Designing a minibinder against mouse Ephrin-A5

The binder covers a surface of strands and loops on the receptor-binding domain of mouse Ephrin-A5, where charged, polar and hydrophobic side chains lie side by side. It is a helical minibinder of 92 residues.

Target sequence: ADRYAVYWNSSNPRFQRGDYHIDVCINDYLDVFCPHYEDSVPEDKTERYVLYMVNFDGYSACDHTSKGFKRWECNRPHSPNGPLKFSEKFQLFTPFSLGFEFRPGREYFYISSAIPDNGRRSCLKLKVFVRPTN

Starting binder sequence: GPRKFSEREKKELAREILESYRKYKKENPQSFGGTEENLFRTFLLFLTDFFTERGLRVSIRALEEILKILGEIDPSLKKFPERFMEFLKKNQ

Modelled complex:
């Protein structure tokens, strides 16, 4: 199984292009790394985000409010162990019959909203394509 | 279908889960250090792998019972049954 690292900050050039995507196989992992700063950087000068899984409309409009599902919160910019790391496993079935299950051949979408929300567009977005099974 | 577990089996499984989870936390410190919701989501990922590796399918009811036992053993996990039920409501 492969792991795909995504550093979730506005300075990441992949986000600056606006078409950041990854193609994964079933049972691969996404590792999201939150923004992280030295203690000397005041918290109000740090990037902080809530990350959501959304449908295509939410991804296109950068809008989590209608049908977004909150996934992770990047609100520890000075975490003592470095950037917070949140992971997703793209599994078809879960052993407890519940949780996120991902279908081959489908796209999944993640966006973020800033903390605090200042009404500006600071949308970072990621598209994940789960490859079809042959 | 999901396996039926005796009360003894649930207690044994809970202890195995807790031991494995503590090792997982030591090996993955970056995954632990956010909100309690974030910690719970990391726990669920761990738990998915734990059951998958062992070929176990667990009903929602049995999982809730196991989570209660975990919270009795380790107070830091005491809120996980509640968080699991909240997760179910929001996802279906």
């Amino acid at each position: 199984a492969d792991r795909y690292a995504v550093y979730w900050n506005s300075s990441n050039p992949r986000f600056q292009r606006g078409d950041y995507h990854i193609d994964v196989c079933i049972n691969d992992y996404l590792d999201v790394f939150c923004p992280h700063y030295e203690d000397s950087v005041p918290e109000d000068k740090t990037e902080r985000y809530v990350l959501y899984m959304v449908n295509f409309d939410g991804y296109s409009a950068c809008d989590h409010t209608s049908k977004g599902f909150k996934r992770w919160e990047c609100n520890r910019p000075h975490s003592p162990n470095g950037p917070l790391k949140f992971s997703e496993k793209f599994q078809l079935f879960t052993p407890f019959s519940l949780g996120f299950e991902f279908r081959p051949g489908r796209e999944y979408f993640y966006i973020s909203s800033a903390i605090p929300d200042n009404g500006r567009r600071s949308c970072l977005k990621l598209k994940v394509f789960v490859r079809p099974t042959n | 279908g999901p396996r039926k577990f005796s009360e003894r089996e649930k207690k044994e499984l809970a202890r195995e889960i807790l031991e494995s989870y503590r090792k997982y936390k030591k090996e993955n410190p970056q995954s632990f250090g956010g909100t309690e919701e974030n910690l719970f989501r990391t726990f669920l990922l761990f738990l998915t792998d734990f059951f998958t590796e062992r070929g176990l399918r667990v009903s929602i009811r049995a999982l809730e019972e196991i989570l209660k036992i975990l919270g009795e053993i380790d107070p830091s996990l005491k809120k996980f049954p509640e968080r699991f039920m909240e997760f179910l409501k929001k996802n279906q």

All structures and binding outcomes here are computed, not measured. Each variant makes substitutions in the working design, the best binder so far, and is compared with it.

1. Binder N38, in helix 2, hydrogen-bonds to the backbone of target E73 and rests against target F86. How is the N38F variant predicted to bind? Much as the working design does. The ring lies against target W72, E73 and F86, perhaps compensating for the lost hydrogen bond. N38 stays.

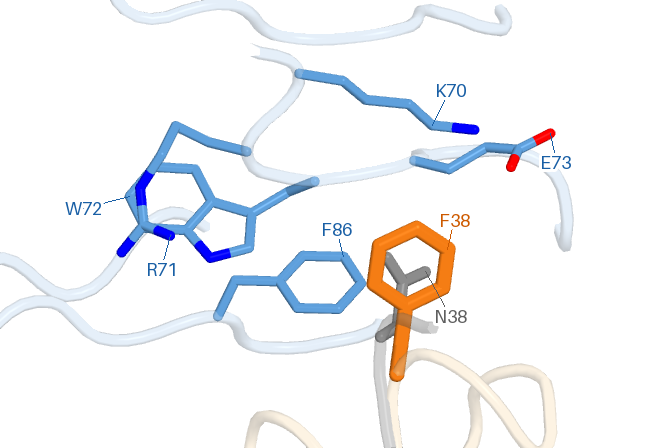
N38F near target W72, E73 and F86, with the old side chain gray, the new one orange and target residues blue. Each close-up shows one of several predicted models, with close polar atoms joined by dashes; the description keeps to bonds found in a majority of the models.

2. Binder G33, in a loop, makes a backbone hydrogen bond to target R76. Binder R41, in helix 2, bonds to the target's K70 backbone, near its positively charged R71. Does G33A+R41Q raise, lower or preserve predicted binding? It preserves it. A33 retains the backbone bond and Q41 hydrogen-bonds to target R71, apparently an even exchange. Neither is kept.

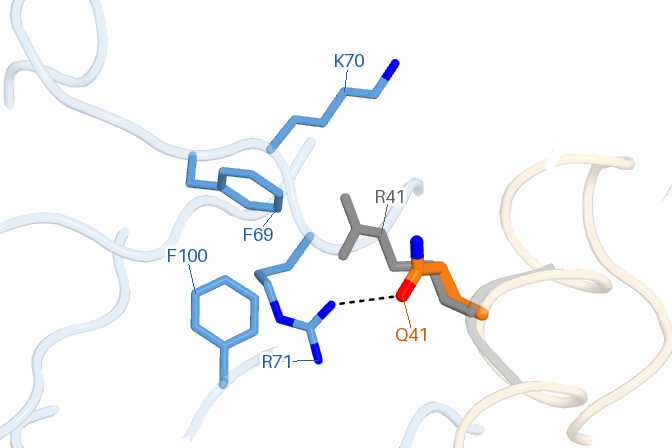
R41Q beside target F69, K70 and R71.

3. Binder loop residue S31 hydrogen-bonds to the backbone of target K85. Does S31D sacrifice binding strength? Yes, predicted strength falls, so serine stays. The variant cannot be placed reliably on the target. One possibility is that a carboxylate, unable to donate a hydrogen bond, sits poorly against that backbone.

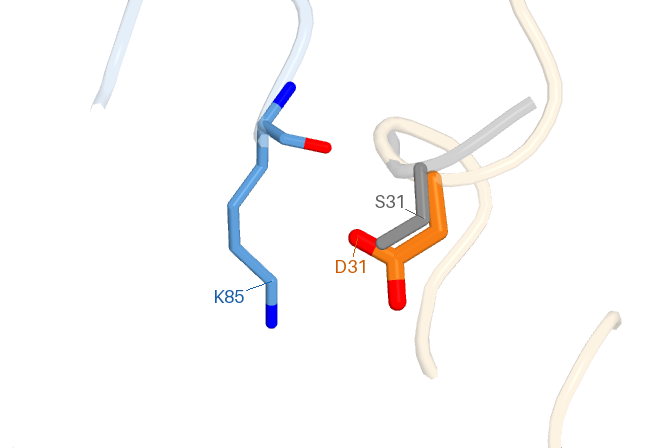
S31D beside target K85.

4. In the binder's loop, G34 grazes target R76 and L84, and T35 grazes target E73. Binder N91, in helix 4, contacts target F69. Is G34M+T35H+N91V predicted to strengthen or weaken binding? To weaken it, and the set is dropped. No dependable pose emerges. Larger side chains may crowd the loop, but no single substitution can be blamed.

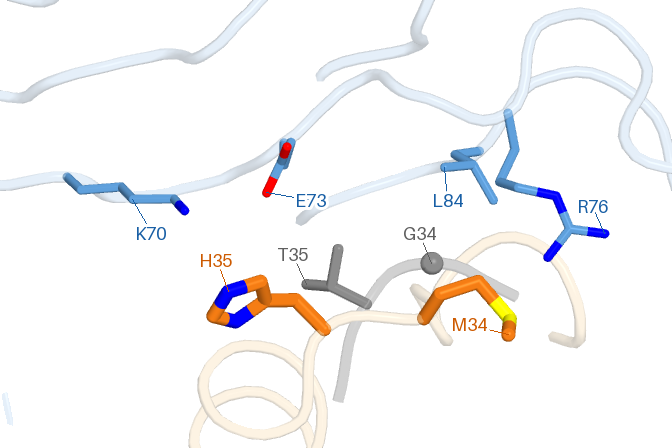
G34M and T35H near target E73, R76 and L84.

5. Binder G33 and G34 both lie by target R76, the first bonding to it through the backbone. How is G33Q+G34L expected to bind? More weakly than the working design, which stands. Its position on the target is uncertain. Glycine permits tight approaches and unusual backbone angles, either of which this loop may need.

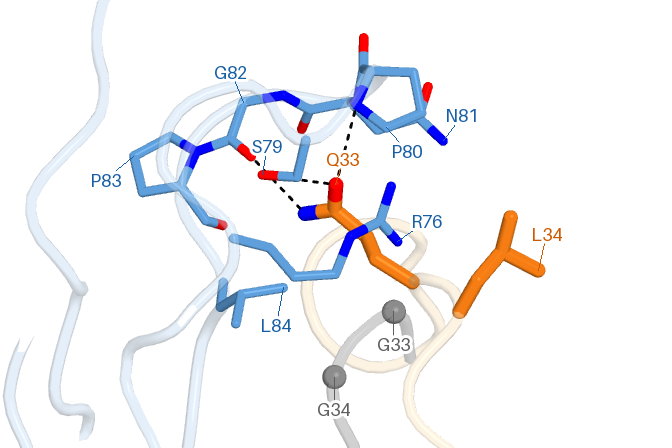
G33Q+G34L near target R76, N81 and L84.

6. Binder E37, in helix 2, forms a salt bridge with target K70. Does E37G raise, lower or preserve computed binding? It raises it slightly. Glycine makes no lasting contact with the target, so the contacts do not explain the gain. E37G enters the working design.

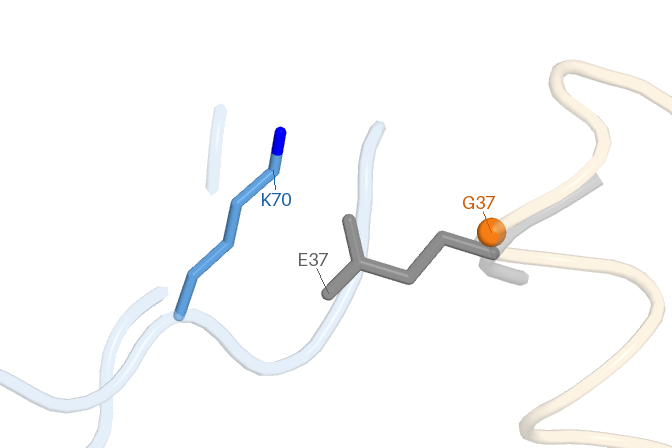
E37G beside target K70.

7. Binder L63, in helix 3, sits against target F96. Does L63M cost binding strength? No, predicted strength is about the same. Methionine meets the same ring, suggesting that either hydrophobic side chain serves, while contacts elsewhere are both gained and lost. L63 remains.

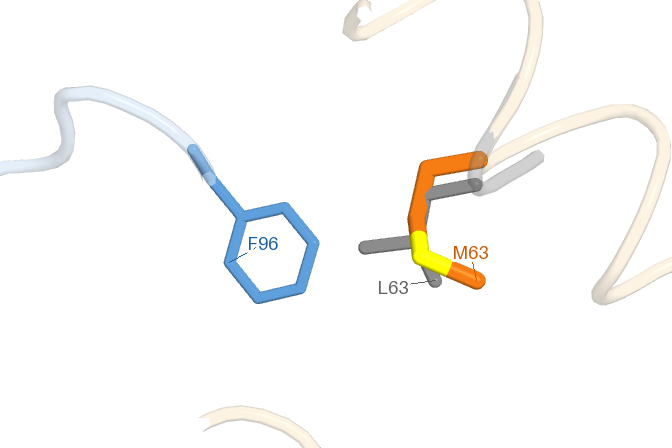
L63M beside target F96.

8. Binder G34 lightly brushes target N75, R76 and L84. Is G34R predicted to strengthen or weaken binding? To weaken it greatly, so glycine stays. The model finds no convincing complex. Arginine brings positive charge near target R76, but the losses in variants with uncharged methionine or leucine here suggest that bulk or backbone shape matters.

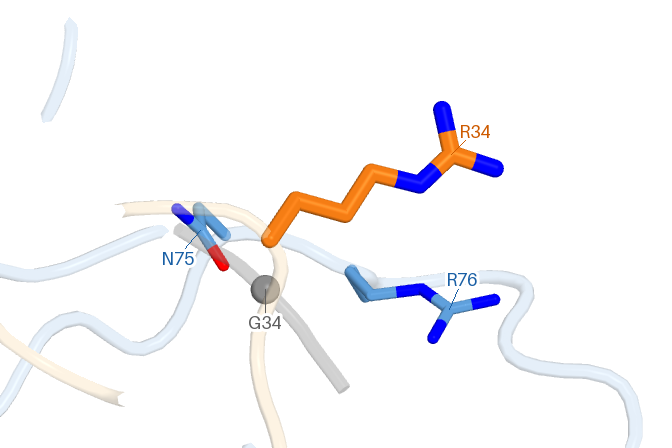
G34R near target N75 and R76.

9. Binder S31 bonds to the target's K85 backbone, binder T48 in helix 2 contacts target P95, and binder loop residue R57 skims target P95 and S97. How is S31M+T48N+R57V modelled to bind? About as well as the working design. M31 leans on target K85, N48 hydrogen-bonds to target Q91 and meets P95 and F96, and V57 hardly reaches target P95. Gains and losses may cancel, and none is kept.

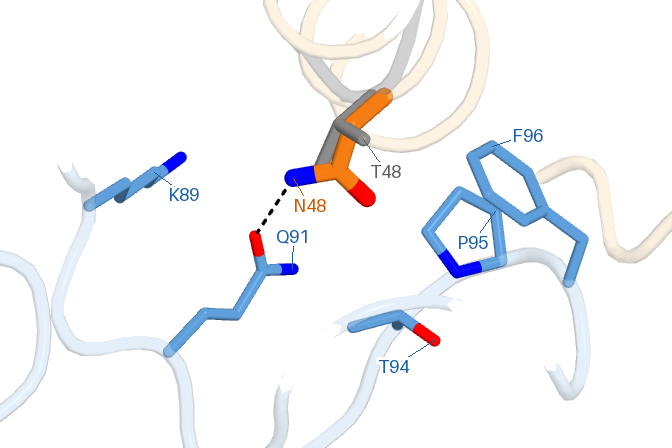
T48N near target Q91, P95 and F96.

10. Binder R57 has only glancing contact with target P95 and S97. Does R57W raise, lower or preserve predicted binding? It preserves it. Tryptophan settles against target T94 and P95, yet the extra contact brings no clear benefit, suggesting a peripheral position. R57 stays.

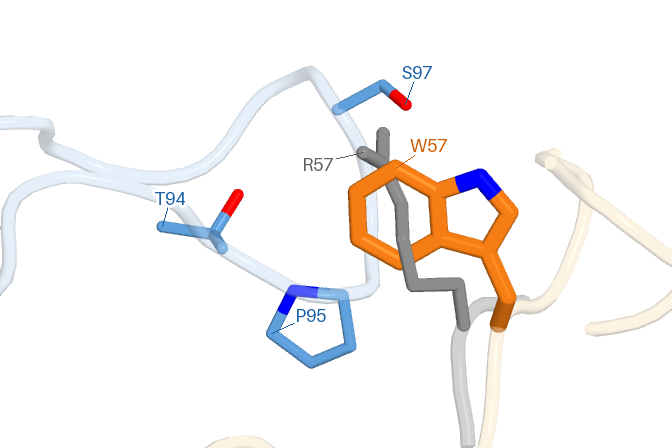
R57W beside target T94, P95 and S97.

11. In the working design, G33 just reaches target R76 and L84. Does G33V sacrifice binding strength? Yes, the predicted loss is large, and the variant is discarded. No reliable pose is found. Since alanine was tolerated in variant 2, the larger, branched valine probably exceeds what the loop can accommodate.

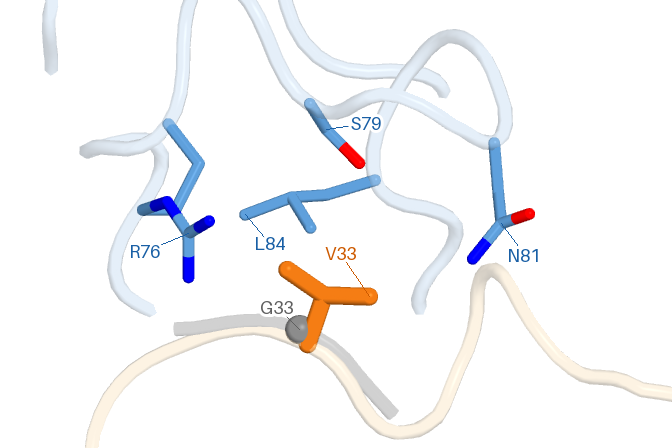
G33V near target R76, S79, N81 and L84.

12. Binder R41 hydrogen-bonds to the backbones of target K70 and R71, close to the latter's positive charge. Is R41D predicted to strengthen or weaken binding? To strengthen it. Aspartate forms a salt bridge with target R71. In this particular design, trading repulsion for attraction may outweigh the lost backbone bonds. R41D is carried forward.

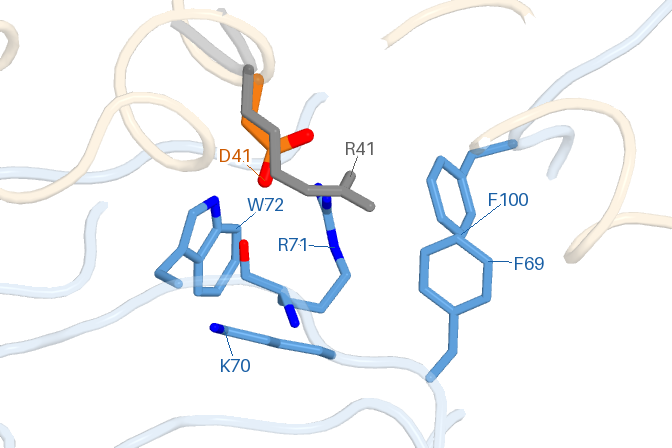
R41D beside target K70, R71 and W72.

13. In binder helix 2, G37 and L44 have no stable target contacts, and T52 grazes target K89 and P95. How is G37E+L44N+T52D expected to bind? Far more tightly than the working design, and all three are kept. D52 forms a salt bridge with target K89, while E37 and N44 only brush target K70 and L98, respectively. Binder D41 also gains a hydrogen bond to target W72. The new bridge is a plausible cause, though its effect is not isolated.

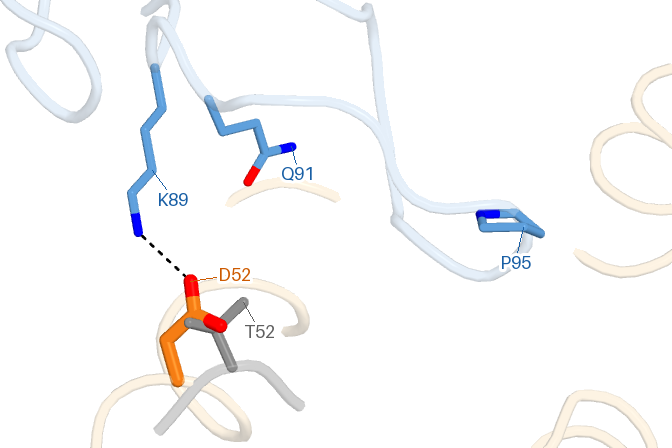
T52D near target K89, Q91 and P95.

14. Binder T48 now skims target K89 and Q91, and binder F87, in helix 4, rests on target G99. Does T48L+F87H raise, lower or preserve modelled binding? It preserves it. L48 contacts target P95 and L98, and H87 hydrogen-bonds to the target's S97 backbone. Binder E37 also nears the like-charged target E73, possibly offsetting any gain. Neither substitution is adopted.

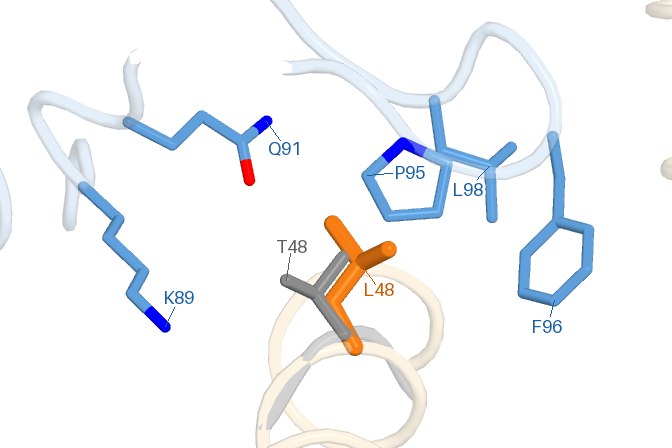
T48L near target P95, F96 and L98.

15. Binder loop residue Q30 touches target N81, hydrogen-bonds to the target's P83 backbone and pairs backbone to backbone with target K85. Does Q30E give up binding strength? Yes, predicted binding weakens, so Q30 stays. Glutamate keeps the K85 pairing but loses the other two contacts, probably because it lacks glutamine's hydrogen-bond-donating amide.

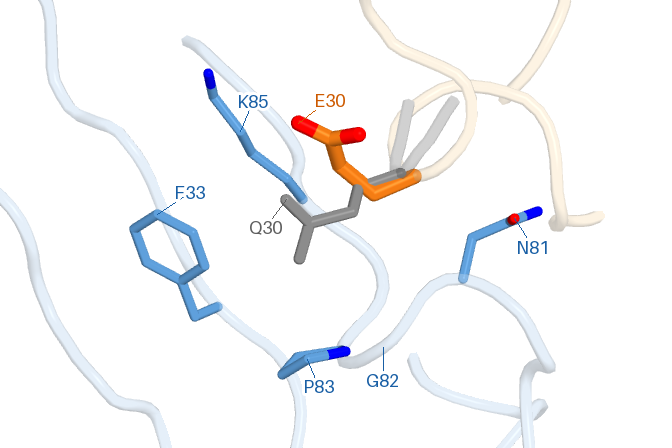
Q30E beside target N81, P83 and K85.

16. Binder S31 bonds to the target's K85 backbone, and the backbone of binder G33 bonds to target R76. Is S31Q+G33A predicted to strengthen or weaken binding? To weaken it sharply, and both are dropped. Q31 contacts target K85 and hydrogen-bonds to target S87, while A33 holds its bond. However, binder D41, L45 and D49 each lose a contact, with target W72, K89 and Y29 respectively. The altered loop may shift helix 2.

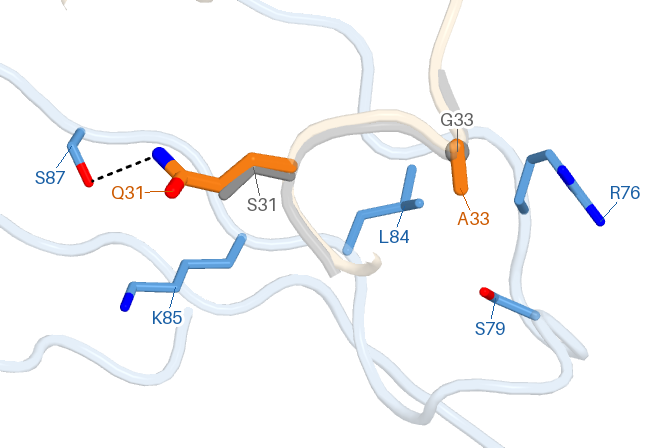
S31Q+G33A near target R76, K85 and S87.

17. Binder G34 grazes target L84, and binder T48 grazes target K89 and Q91. Binder D49, in helix 2, hydrogen-bonds to target Y29 and forms a salt bridge with target K89. How is G34Y+T48F+D49Y predicted to bind? Far more weakly than the working design, which stands. No trustworthy pose results. Replacing the glycine, removing the acid or crowding the helix could each contribute.

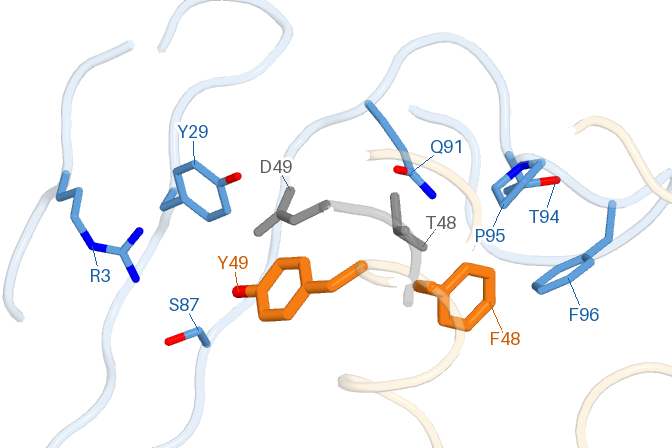
T48F and D49Y near target Y29, Q91 and P95.

18. Binder E7, in helix 1, has no persistent target contact. Binder D41 forms a salt bridge with target R71 and hydrogen-bonds to target W72. Does E7F+D41R sacrifice binding strength? No, predicted strength improves greatly, and both are kept. R41 bonds to the backbones of target K70 and R71 and lies against target R71 and W72. Binder V58 regains a backbone bond to target P95, and binder I60 meets target L98. Arginine may fare better than before because helix 2 has gained two acids, but E7F could also contribute, and the contacts do not settle the reversal.

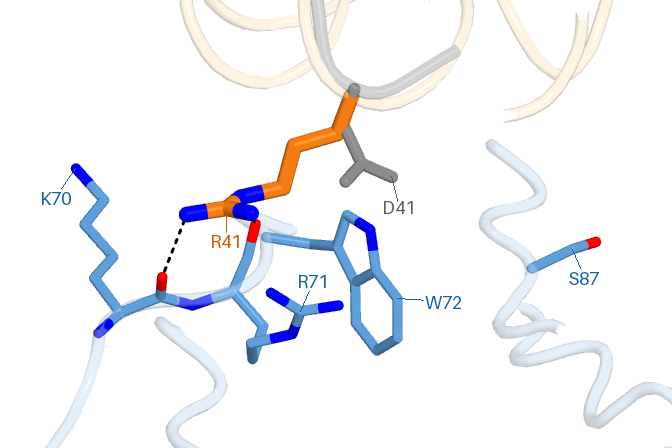
D41R beside target K70, R71 and W72.

Variant 18 is the best design overall, with a confidently modelled interface and far better predicted binding than the start. Positions 37 and 41 have reverted, leaving E7F+L44N+T52D as the net change.

Final binder sequence: GPRKFSFREKKELAREILESYRKYKKENPQSFGGTEENLFRTFNLFLTDFFDERGLRVSIRALEEILKILGEIDPSLKKFPERFMEFLKKNQ

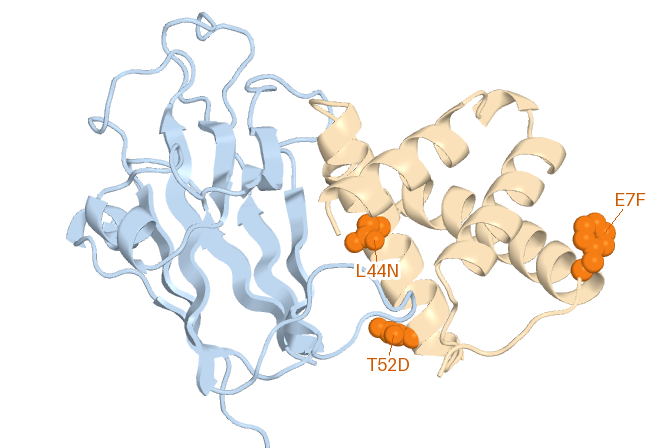
The final complex, with the target pale blue, the binder pale orange and side chains that differ from the start as orange spheres.

Against this target, the predictions favor a binder whose helix 2 offers acids at 49 and 52 to target K89, with D49 also bonding to target Y29. Binder position 41 engages the target's K70 to W72 stretch, and whether arginine or aspartate serves better appears to depend on the rest of the sequence. Hydrophobic binder residues L47, F51, I60 and L63 cover target P95, F96 and L98, although added contact at 48 or 57 shows no clear benefit. Binder F7 and N44 accompany large predicted gains, but their own roles are unresolved.

In the binder's loop, the predictions favor hydrogen-bond donors Q30 and S31 facing the target backbone, and glycines at 33 and 34 beside target R76. They disfavor acids at 30 or 31 and, above all, bulky side chains in place of either glycine.